Client: The target is the DUF1059 domain-containing protein from Imtechella halotolerans: MGETKKPNIMGKMLLCRDLGFDCDGIIHAKTENEIIRIASEHAAEIHEVEELTSTMIAKIKSAIREEG

The starting nanobody, numbered sequentially along its chain, is: DVQLVESGGGLVNPGGSLRLSCAASGRTDGIKSMGWFRQAPGKEREFVVAITKEGGTLDAVSLEGRFTISRDNAKNTVYLQINSLRPEDTAVYYCASRRRNPGGSLTSPSGYDYWGQGTLVTVSS

Here is the predicted structure of the unmutated complex.
Amino acid sequence: MGETKKPNIMGKMLLCRDLGFDCDGIIHAKTENEIIRIASEHAAEIHEVEELTSTMIAKIKSAIREEG
Amino acid sequence: DVQLVESGGGLVNPGGSLRLSCAASGRTDGIKSMGWFRQAPGKEREFVVAITKEGGTLDAVSLEGRFTISRDNAKNTVYLQINSLRPEDTAVYYCASRRRNPGGSLTSPSGYDYWGQGTLVTVSS
């Protein structure tokens, strides 16, 4: 008998390392905007990034994974 | 201002679980985020997890998902569920709150305004 997987598409996650940072952080949130907001605070204060560029925002969006 | 009281610490066997609580009282209306830190003997205070007012979380990948934060807004309380406990998890666990973005990181003790007195978790070796 094969395994049955329940999809869970309500949550999203982001690994800091997927952005190229050398850090151990993982972010979980329901929305992409909340992921971006948390990532922005984390990056600005830990990785000395003054503001997110459009390139970084696109990178964050492409690295977000659905949880499930 | 804000008072934070942790509870739920104790002695547990390896592989066991604990649920820690942190009750916030006082001027809690300005709290934007709450988090858990831990400090083992002879080590610096280490970030475990944080939760925002909207429910988003930030945690450490090295903790392998064993630490789950949740909140009960009606009680102004956050919880830390710790599973698959290991001897290296032995530490005093501290709850902290953060009012606004005060210029410190969510993962740094300097990013938090108020702290509890801590609750001891001991995992037998």
């Amino acid at each position: 008998m094969g395994e049955t997987k329940k999809p869970n598409i309500m949550g999203k996650m982001l690994l800091c390392r997927d952005l190229g940072f050398d850090c151990d952080g993982i972010i979980h949130a329901k929305t992409e905007n909340e992921i971006i907001r948390i990532a922005s605070e984390h990056a600005a204060e830990i990785h000395e990034v003054e503001e997110l560029t459009s390139t970084m925002i696109a990178k964050i969006k492409s690295a977000i994974r659905e949880e499930g | 201002d804000v008072q934070l009281v942790e509870s739920g610490g104790g002695l547990v066997n390896p592989g066991g679980s604990l649920r820690l609580s942190c009750a916030a009282s006082g001027r809690t209306d300005g709290i934007k985020s709450m988090g858990w830190f831990r400090q083992a003997p002879g080590k610096e205070r280490e970030f475990v997890v944080a939760i925002t007012k909207e429910g988003g979380t930030l945690d450490a990948v090295s903790l392998e998902g064993r630490f789950t934060i949740s909140r009960d807004n009606a009680k102004n309380t956050v919880y830390l569920q710790i599973n698959s406990l290991r001897p290296e998890d032995t530490a005093v666990y501290y709850c902290a709150s953060r009012r606004r973005n005060p210029g410190g990181s969510l993962t740094s003790p300097s990013g938090y305004d108020y702290w509890g007195q801590g609750t001891l978790v001991t995992v037998s070796s």

Consultant: None of these binders has been made or assayed, so every structure and binding effect here is a prediction.

Client: What does Arg98→Asn do in the nanobody's CDR3?

Consultant: Predicted binding is essentially unchanged. The binder has no reliable placement on the target with either residue, so there are no contacts to compare. The starting design remains the current lead.

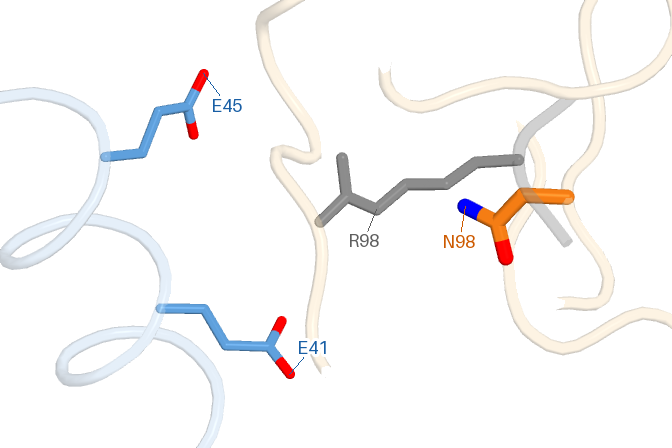
Arg98→Asn near target Glu41 and Glu45, with the old side chain in gray, the new one in orange and target residues in blue. Only one of the repeated predictions is pictured each time, with dashes for its possible hydrogen bonds; the discussion ignores those that don't recur across predictions.

Client: And Gly30→Ser, in CDR1?

Consultant: It is predicted to bind about as well as the start. Serine adds a small polar side chain, but it finds no lasting partner on the target, and the change is dropped.

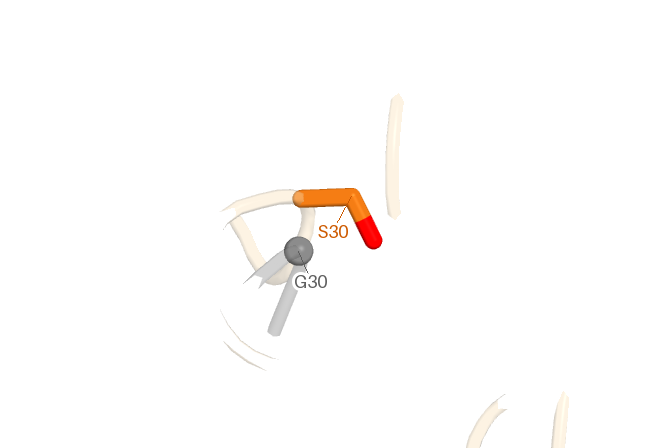
Gly30→Ser, with no target residue near enough to show.

Client: How about Thr52→Val in CDR2?

Consultant: Predicted binding stays level. Valine keeps threonine's branched shape and swaps its hydroxyl for a methyl, but the binder's position remains uncertain either way. Thr52 stays.

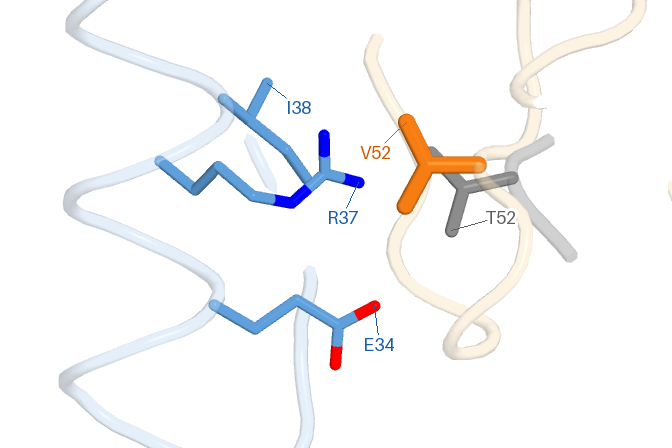
Thr52→Val beside target Glu34, Arg37 and Ile38.

Client: What about Leu58→Ser, in the same loop?

Consultant: That mutant is predicted to bind worse, so Leu58 is kept. Losing a sizeable nonpolar side chain may be the cost, though neither version settles well enough to show which contacts are involved.

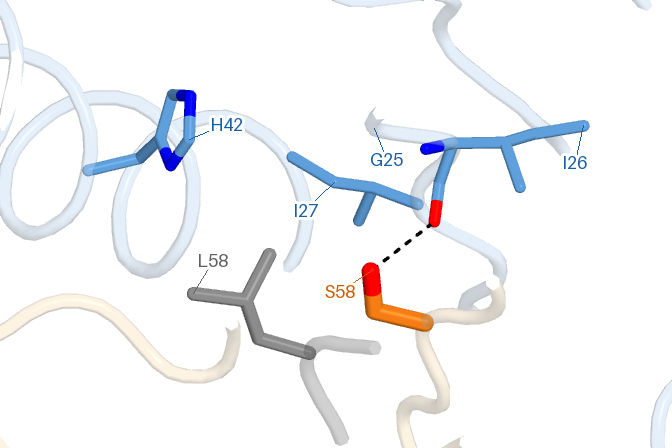
Leu58→Ser with target Gly25, Ile26, Ile27 and His42.

Client: What comes of Ser105→Phe in CDR3?

Consultant: Predicted binding is about the same. The aromatic ring offers much more surface than serine, yet the binder still lacks a dependable orientation. The current lead does not change.

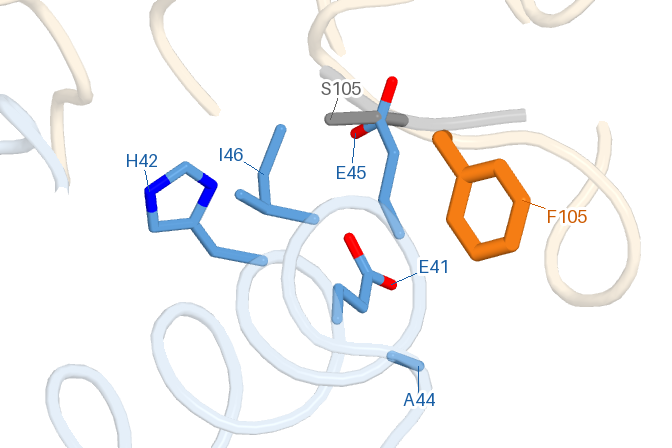
Ser105→Phe near target Glu41, His42, Glu45 and Ile46.

Client: And Gly103→Arg, also in CDR3?

Consultant: Predicted binding is improved, and this becomes the current lead. The binder now takes up a defined position, although Arg103 holds no consistent contact with the target. Its positive charge may suit the nearby acidic helix, or replacing glycine may restrain the loop, but the contacts establish neither.

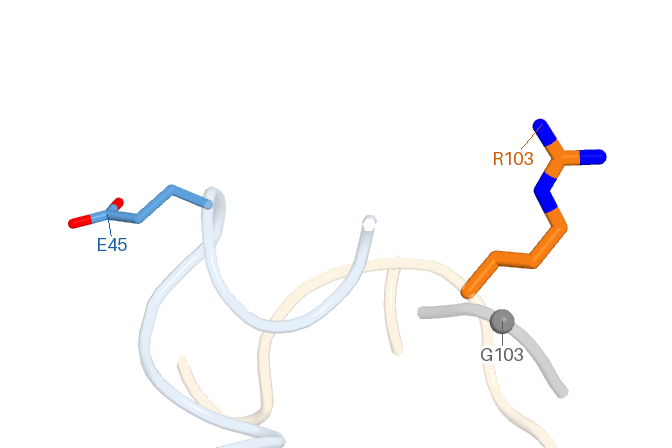
Gly103→Arg near target Glu45.

Client: How does Lys32→Phe/Gly56→Leu/Asp59→Tyr fare?

Consultant: It is predicted to bind far worse and is discarded. In the current lead, Lys32 of CDR1 forms a salt bridge with target Glu41. In CDR2, the Gly56 backbone hydrogen-bonds to target Glu34, and Asp59 pairs backbone to backbone with target Ile26. The mutant loses that defined position. Phenylalanine cannot make the salt bridge, and bulky side chains may crowd CDR2, but no single change can be blamed.

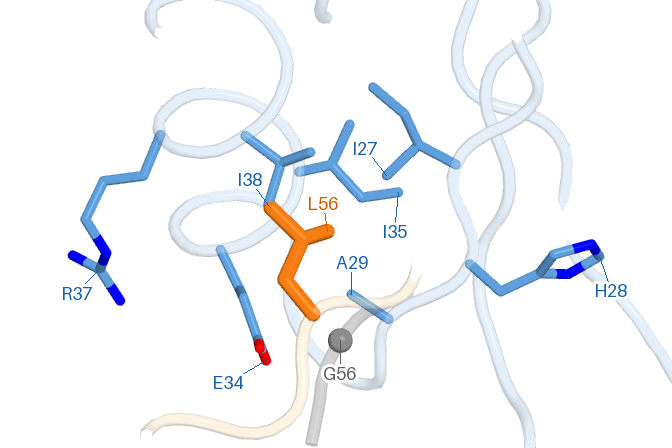
Gly56→Leu, with the mutant overlaid on the earlier design's pose, near target His28, Glu34 and Ile38.

Client: What about Leu58→His/Arg98→Leu/Ser105→Gln?

Consultant: Predicted binding is sharply reduced, so the current lead stands. Before the changes, binder Leu58 rests against target Gly25 and His42, binder Arg98 forms a salt bridge with target Glu41, and binder Ser105 hydrogen-bonds to the His42 backbone. Afterwards the binder has no reliable placement. A nonpolar contact, a charge pair and a short polar side chain are altered together, and their effects cannot be separated.

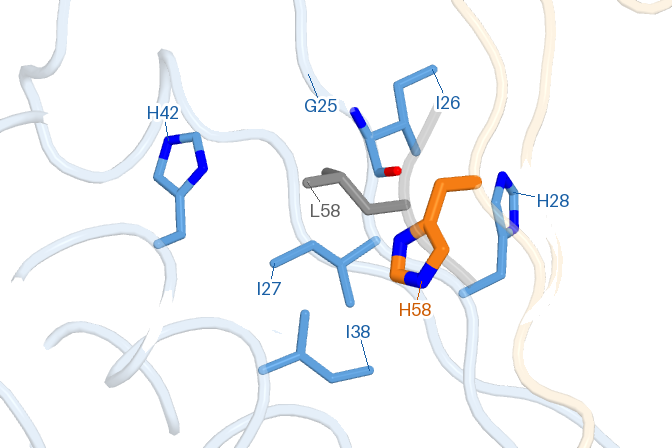
Leu58→His among target Gly25, Ile27, Ile38 and His42.

Client: What does Ser110→Arg do in CDR3?

Consultant: It leaves predicted binding about where it was and is not adopted. Neither residue engages the target steadily. Binder Ser105 picks up packing against target His42, with no evident benefit, so extra positive charge near the acidic helix does not seem to be enough in itself.

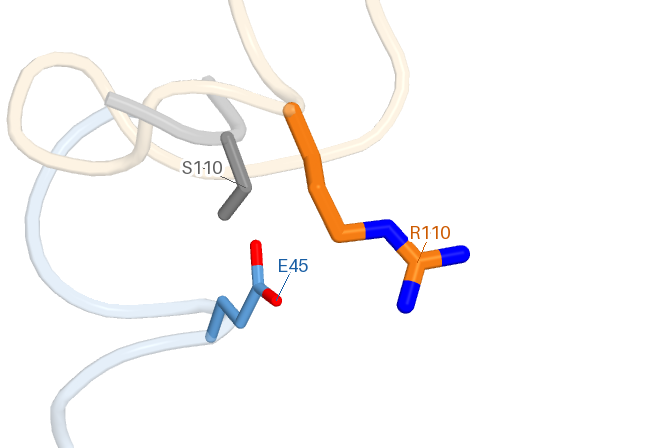
Ser110→Arg near target Glu45.

Client: And Asp59→Gly in CDR2?

Consultant: This mutant is predicted to bind better and takes over as the current lead. The backbone pairing with target Ile26 survives, as it needs no side chain, and the binder's framework residue Glu64 gains a hydrogen bond to target His28. Removing aspartate plausibly clears room, or a competing negative charge, so that Glu64 can reach the target's strand.

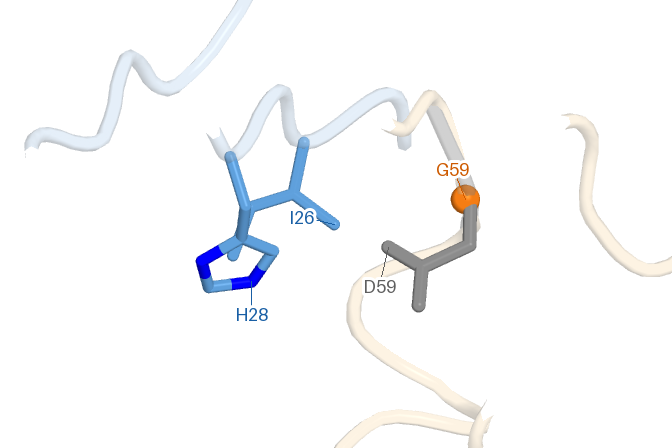
Asp59→Gly beside target Ile26 and His28.

Client: What happens with Thr107→Met in CDR3?

Consultant: Predicted binding improves, making this the current lead. Threonine only grazes target His42 and Ile46, whereas the longer, flexible methionine lies against His42. Binder Ser105 also gains a hydrogen bond to His42, and its backbone bonds to target Glu45. Binder Leu58 trades its packing on His42 for Gly25. The added reach seems to seat CDR3 more snugly on the helix.

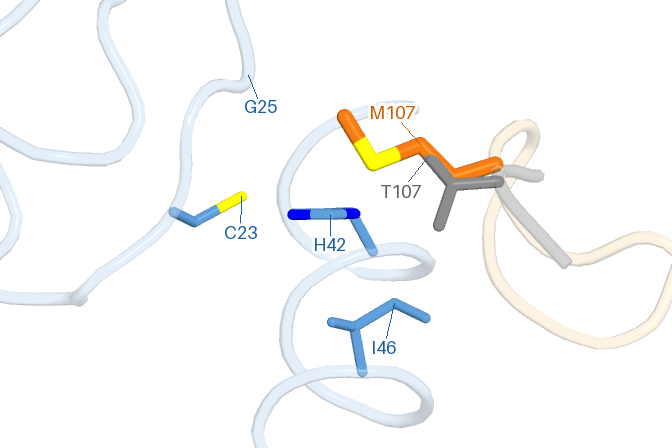
Thr107→Met with target Cys23, Gly25, His42 and Ile46.

Client: How about Gly59→Asp/Ser105→Asp/Ser108→Asn?

Consultant: Predicted binding is greatly reduced, and none of the changes is kept. Binder Asp59 retains the backbone pairing and presses on target Ile26, while binder Glu64 loses both Ile26 and His28. In CDR3, Asp105 still bonds to target His42 but gives up serine's contacts with Glu45 and Ile46. Asn108 lacks serine's hydrogen bond to Glu45, and Leu106 leaves target Ile38. With both loops disturbed, this mutant cannot show which change matters most.

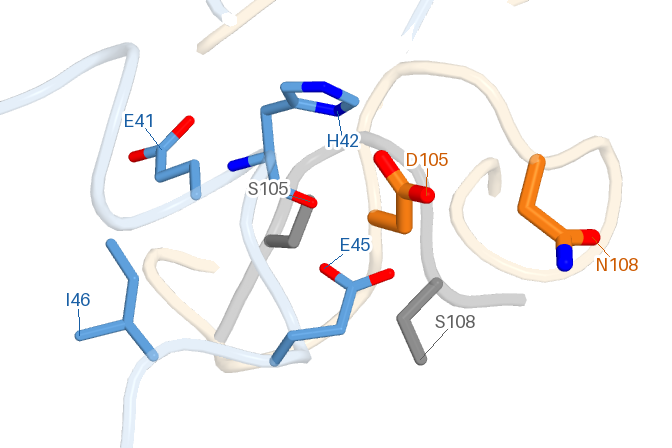
Ser105→Asp and Ser108→Asn facing target Glu41, His42, Glu45 and Ile46.

Client: And Leu58→Thr/Gly59→Ser/Pro102→Asp?

Consultant: It is predicted to bind worse, leaving the current lead in place. Binder Leu58 packs against target Gly25 and Ile27, but the shorter threonine only brushes Ile26, Ile27 and Ile38. Ser59 keeps the backbone pairing, and position 102 in CDR3 has no stable contact before or after. Binder Val61 and Met107 move onto Gly25, and Ser110 replaces Ser108 in bonding to target Glu45. Poorer packing at 58 would fit the earlier serine result, though that change is not isolated here.

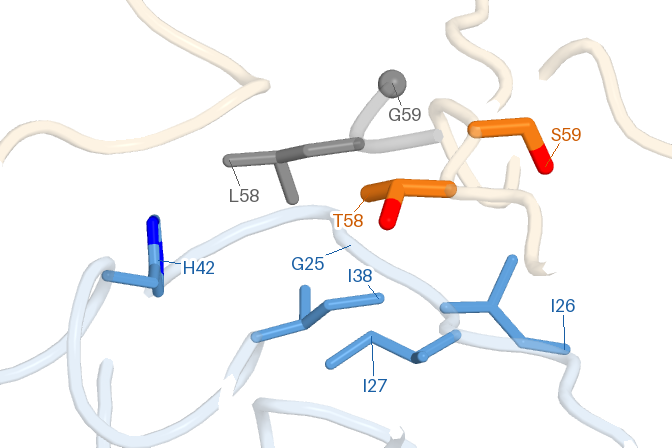
Leu58→Thr and Gly59→Ser near target Gly25, Ile26, Ile27 and His42.

Client: What does Gly59→Asp do alone?

Consultant: The mutant is predicted to bind far worse, so Gly59 stays. The backbone pairing with target Ile26 holds, but aspartate again leans on Ile26 while binder Glu64 loses its packing there and its hydrogen bond to target His28. This supports the idea that Asp59 displaces Glu64. It also shows that a large drop can occur without the CDR3 changes that accompanied it earlier.

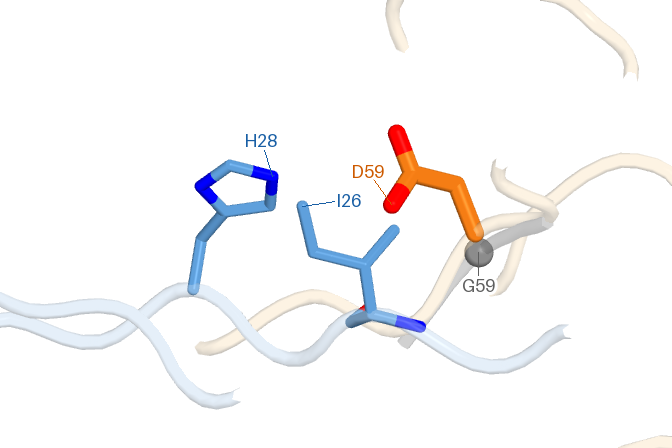
Gly59→Asp next to target Ile26 and His28.

Client: What about Ser108→Gln in CDR3?

Consultant: Predicted binding is reduced, and Ser108 is retained. Serine hydrogen-bonds to target Glu45, whereas glutamine, like asparagine before it, finds no steady partner. Binder Leu106 also loses target Ile38, and new packing by binder Val61 and Met107 on target Gly25 does not compensate. An amide can donate hydrogen bonds too, so the short hydroxyl probably just fits the spacing better.

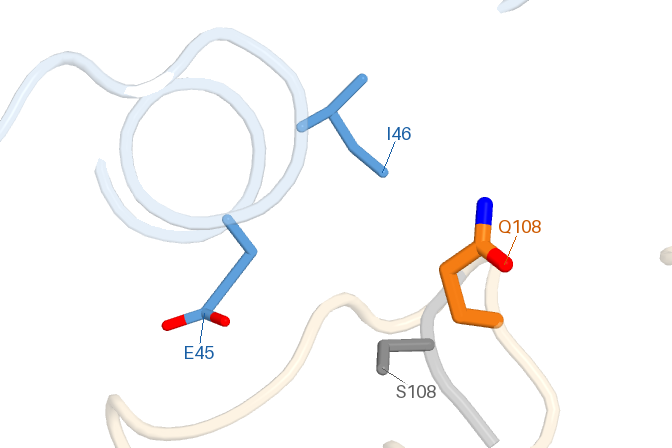
Ser108→Gln near target Glu45 and Ile46.

Client: How does Ser33→Ala/Leu58→Met/Ser110→Arg turn out?

Consultant: Predicted binding is improved, and all three changes enter the current lead. Where Leu58 touches target Gly25 and Ile27, Met58 spans Ile27 on the strand and His42 on the helix. Position 33 in CDR1 has no regular contact as either residue, and position 110 still only skims target Glu45. Binder Arg103 now packs against target Glu41, and the Gly104 backbone hydrogen-bonds to it. Methionine is a tempting explanation, especially as Arg110 was neutral in an earlier design, but the gain belongs to the set.

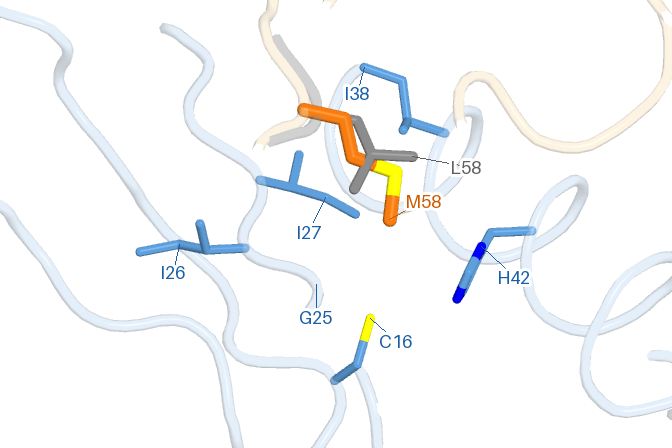
Leu58→Met among target Gly25, Ile27, Ile38 and His42.

Client: And Ser105→Ile?

Consultant: Predicted binding falls steeply, and the change is rejected. Binder Ser105 hydrogen-bonds to target His42, packs against His42 and Ile46, and bonds through its backbone to Glu45. Isoleucine, branched and lacking a hydroxyl, is left barely reaching target Glu41. Binder Gly104, Leu106 and Ser108 lose their holds on the helix too, and a salt bridge from binder Arg98 to Glu41 does not make up for it. Serine appears to position the whole loop. Phenylalanine probably looked harmless here because the starting design had no settled interface to lose.

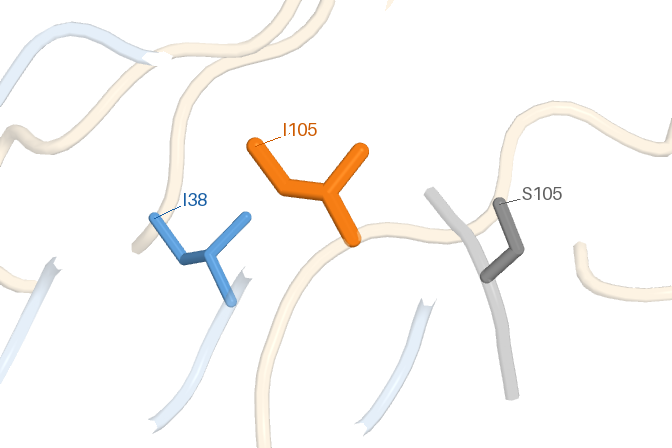
Ser105→Ile, with the previous binder overlaid on the new pose, near target Ile38.

Client: Which design comes out best overall?

Consultant: The one carrying Ser33→Ala/Leu58→Met/Asp59→Gly/Gly103→Arg/Thr107→Met/Ser110→Arg. It is predicted to bind far better than the start, with a confidently modelled interface. Its sequence is: DVQLVESGGGLVNPGGSLRLSCAASGRTDGIKAMGWFRQAPGKEREFVVAITKEGGTMGAVSLEGRFTISRDNAKNTVYLQINSLRPEDTAVYYCASRRRNPRGSLMSPRGYDYWGQGTLVTVSS

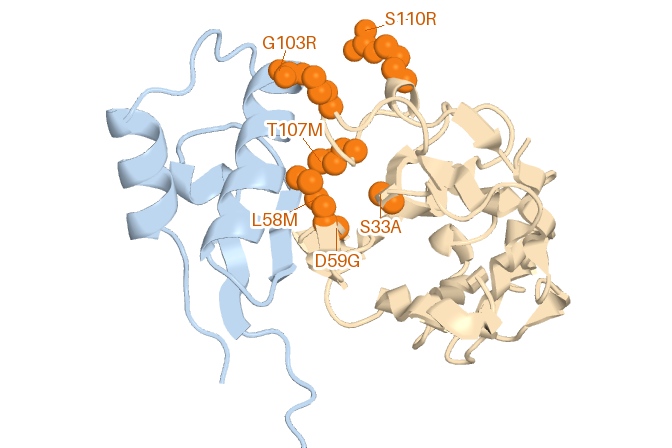
The final complex, with the target in pale blue, the binder in pale orange and side chains that differ from the start as orange spheres.

Client: So what does this target want from a binder?

Consultant: The predictions favor a binder that grips a strand and its neighbouring helix together. Along the strand, binder Thr57 and Gly59 pair backbone to backbone with target His28 and Ile26. Framework residues extend the grip, with Val61 and Ser62 bonding to target Asp24 in the adjoining loop and Glu64 engaging Ile26 and His28. Glycine is preferred at 59, apparently to leave Glu64 room. Position 58 suits a long nonpolar side chain, leucine or methionine, against target Ile27.

On the helix, binder Thr52 and the Gly56 backbone bond to target Glu34, while Thr52 and Leu106 cover target Ile38. Binder Glu54 sits near the like-charged Glu34, a possible liability that no mutant probes. In CDR3, the predictions favor arginine at 103, which ends up with Gly104 against target Glu41, and methionine at 107 against His42. They also favor small hydroxyl side chains at 105 and 108, where serines bond to target His42 and Glu45.

The changes to avoid, on these predictions, are aspartate at 59, a short polar residue at 58, isoleucine at 105 and a longer amide at 108. Although the helix is acidic, well-placed hydrogen bonds and close packing seem to count for more than simply adding positive charge.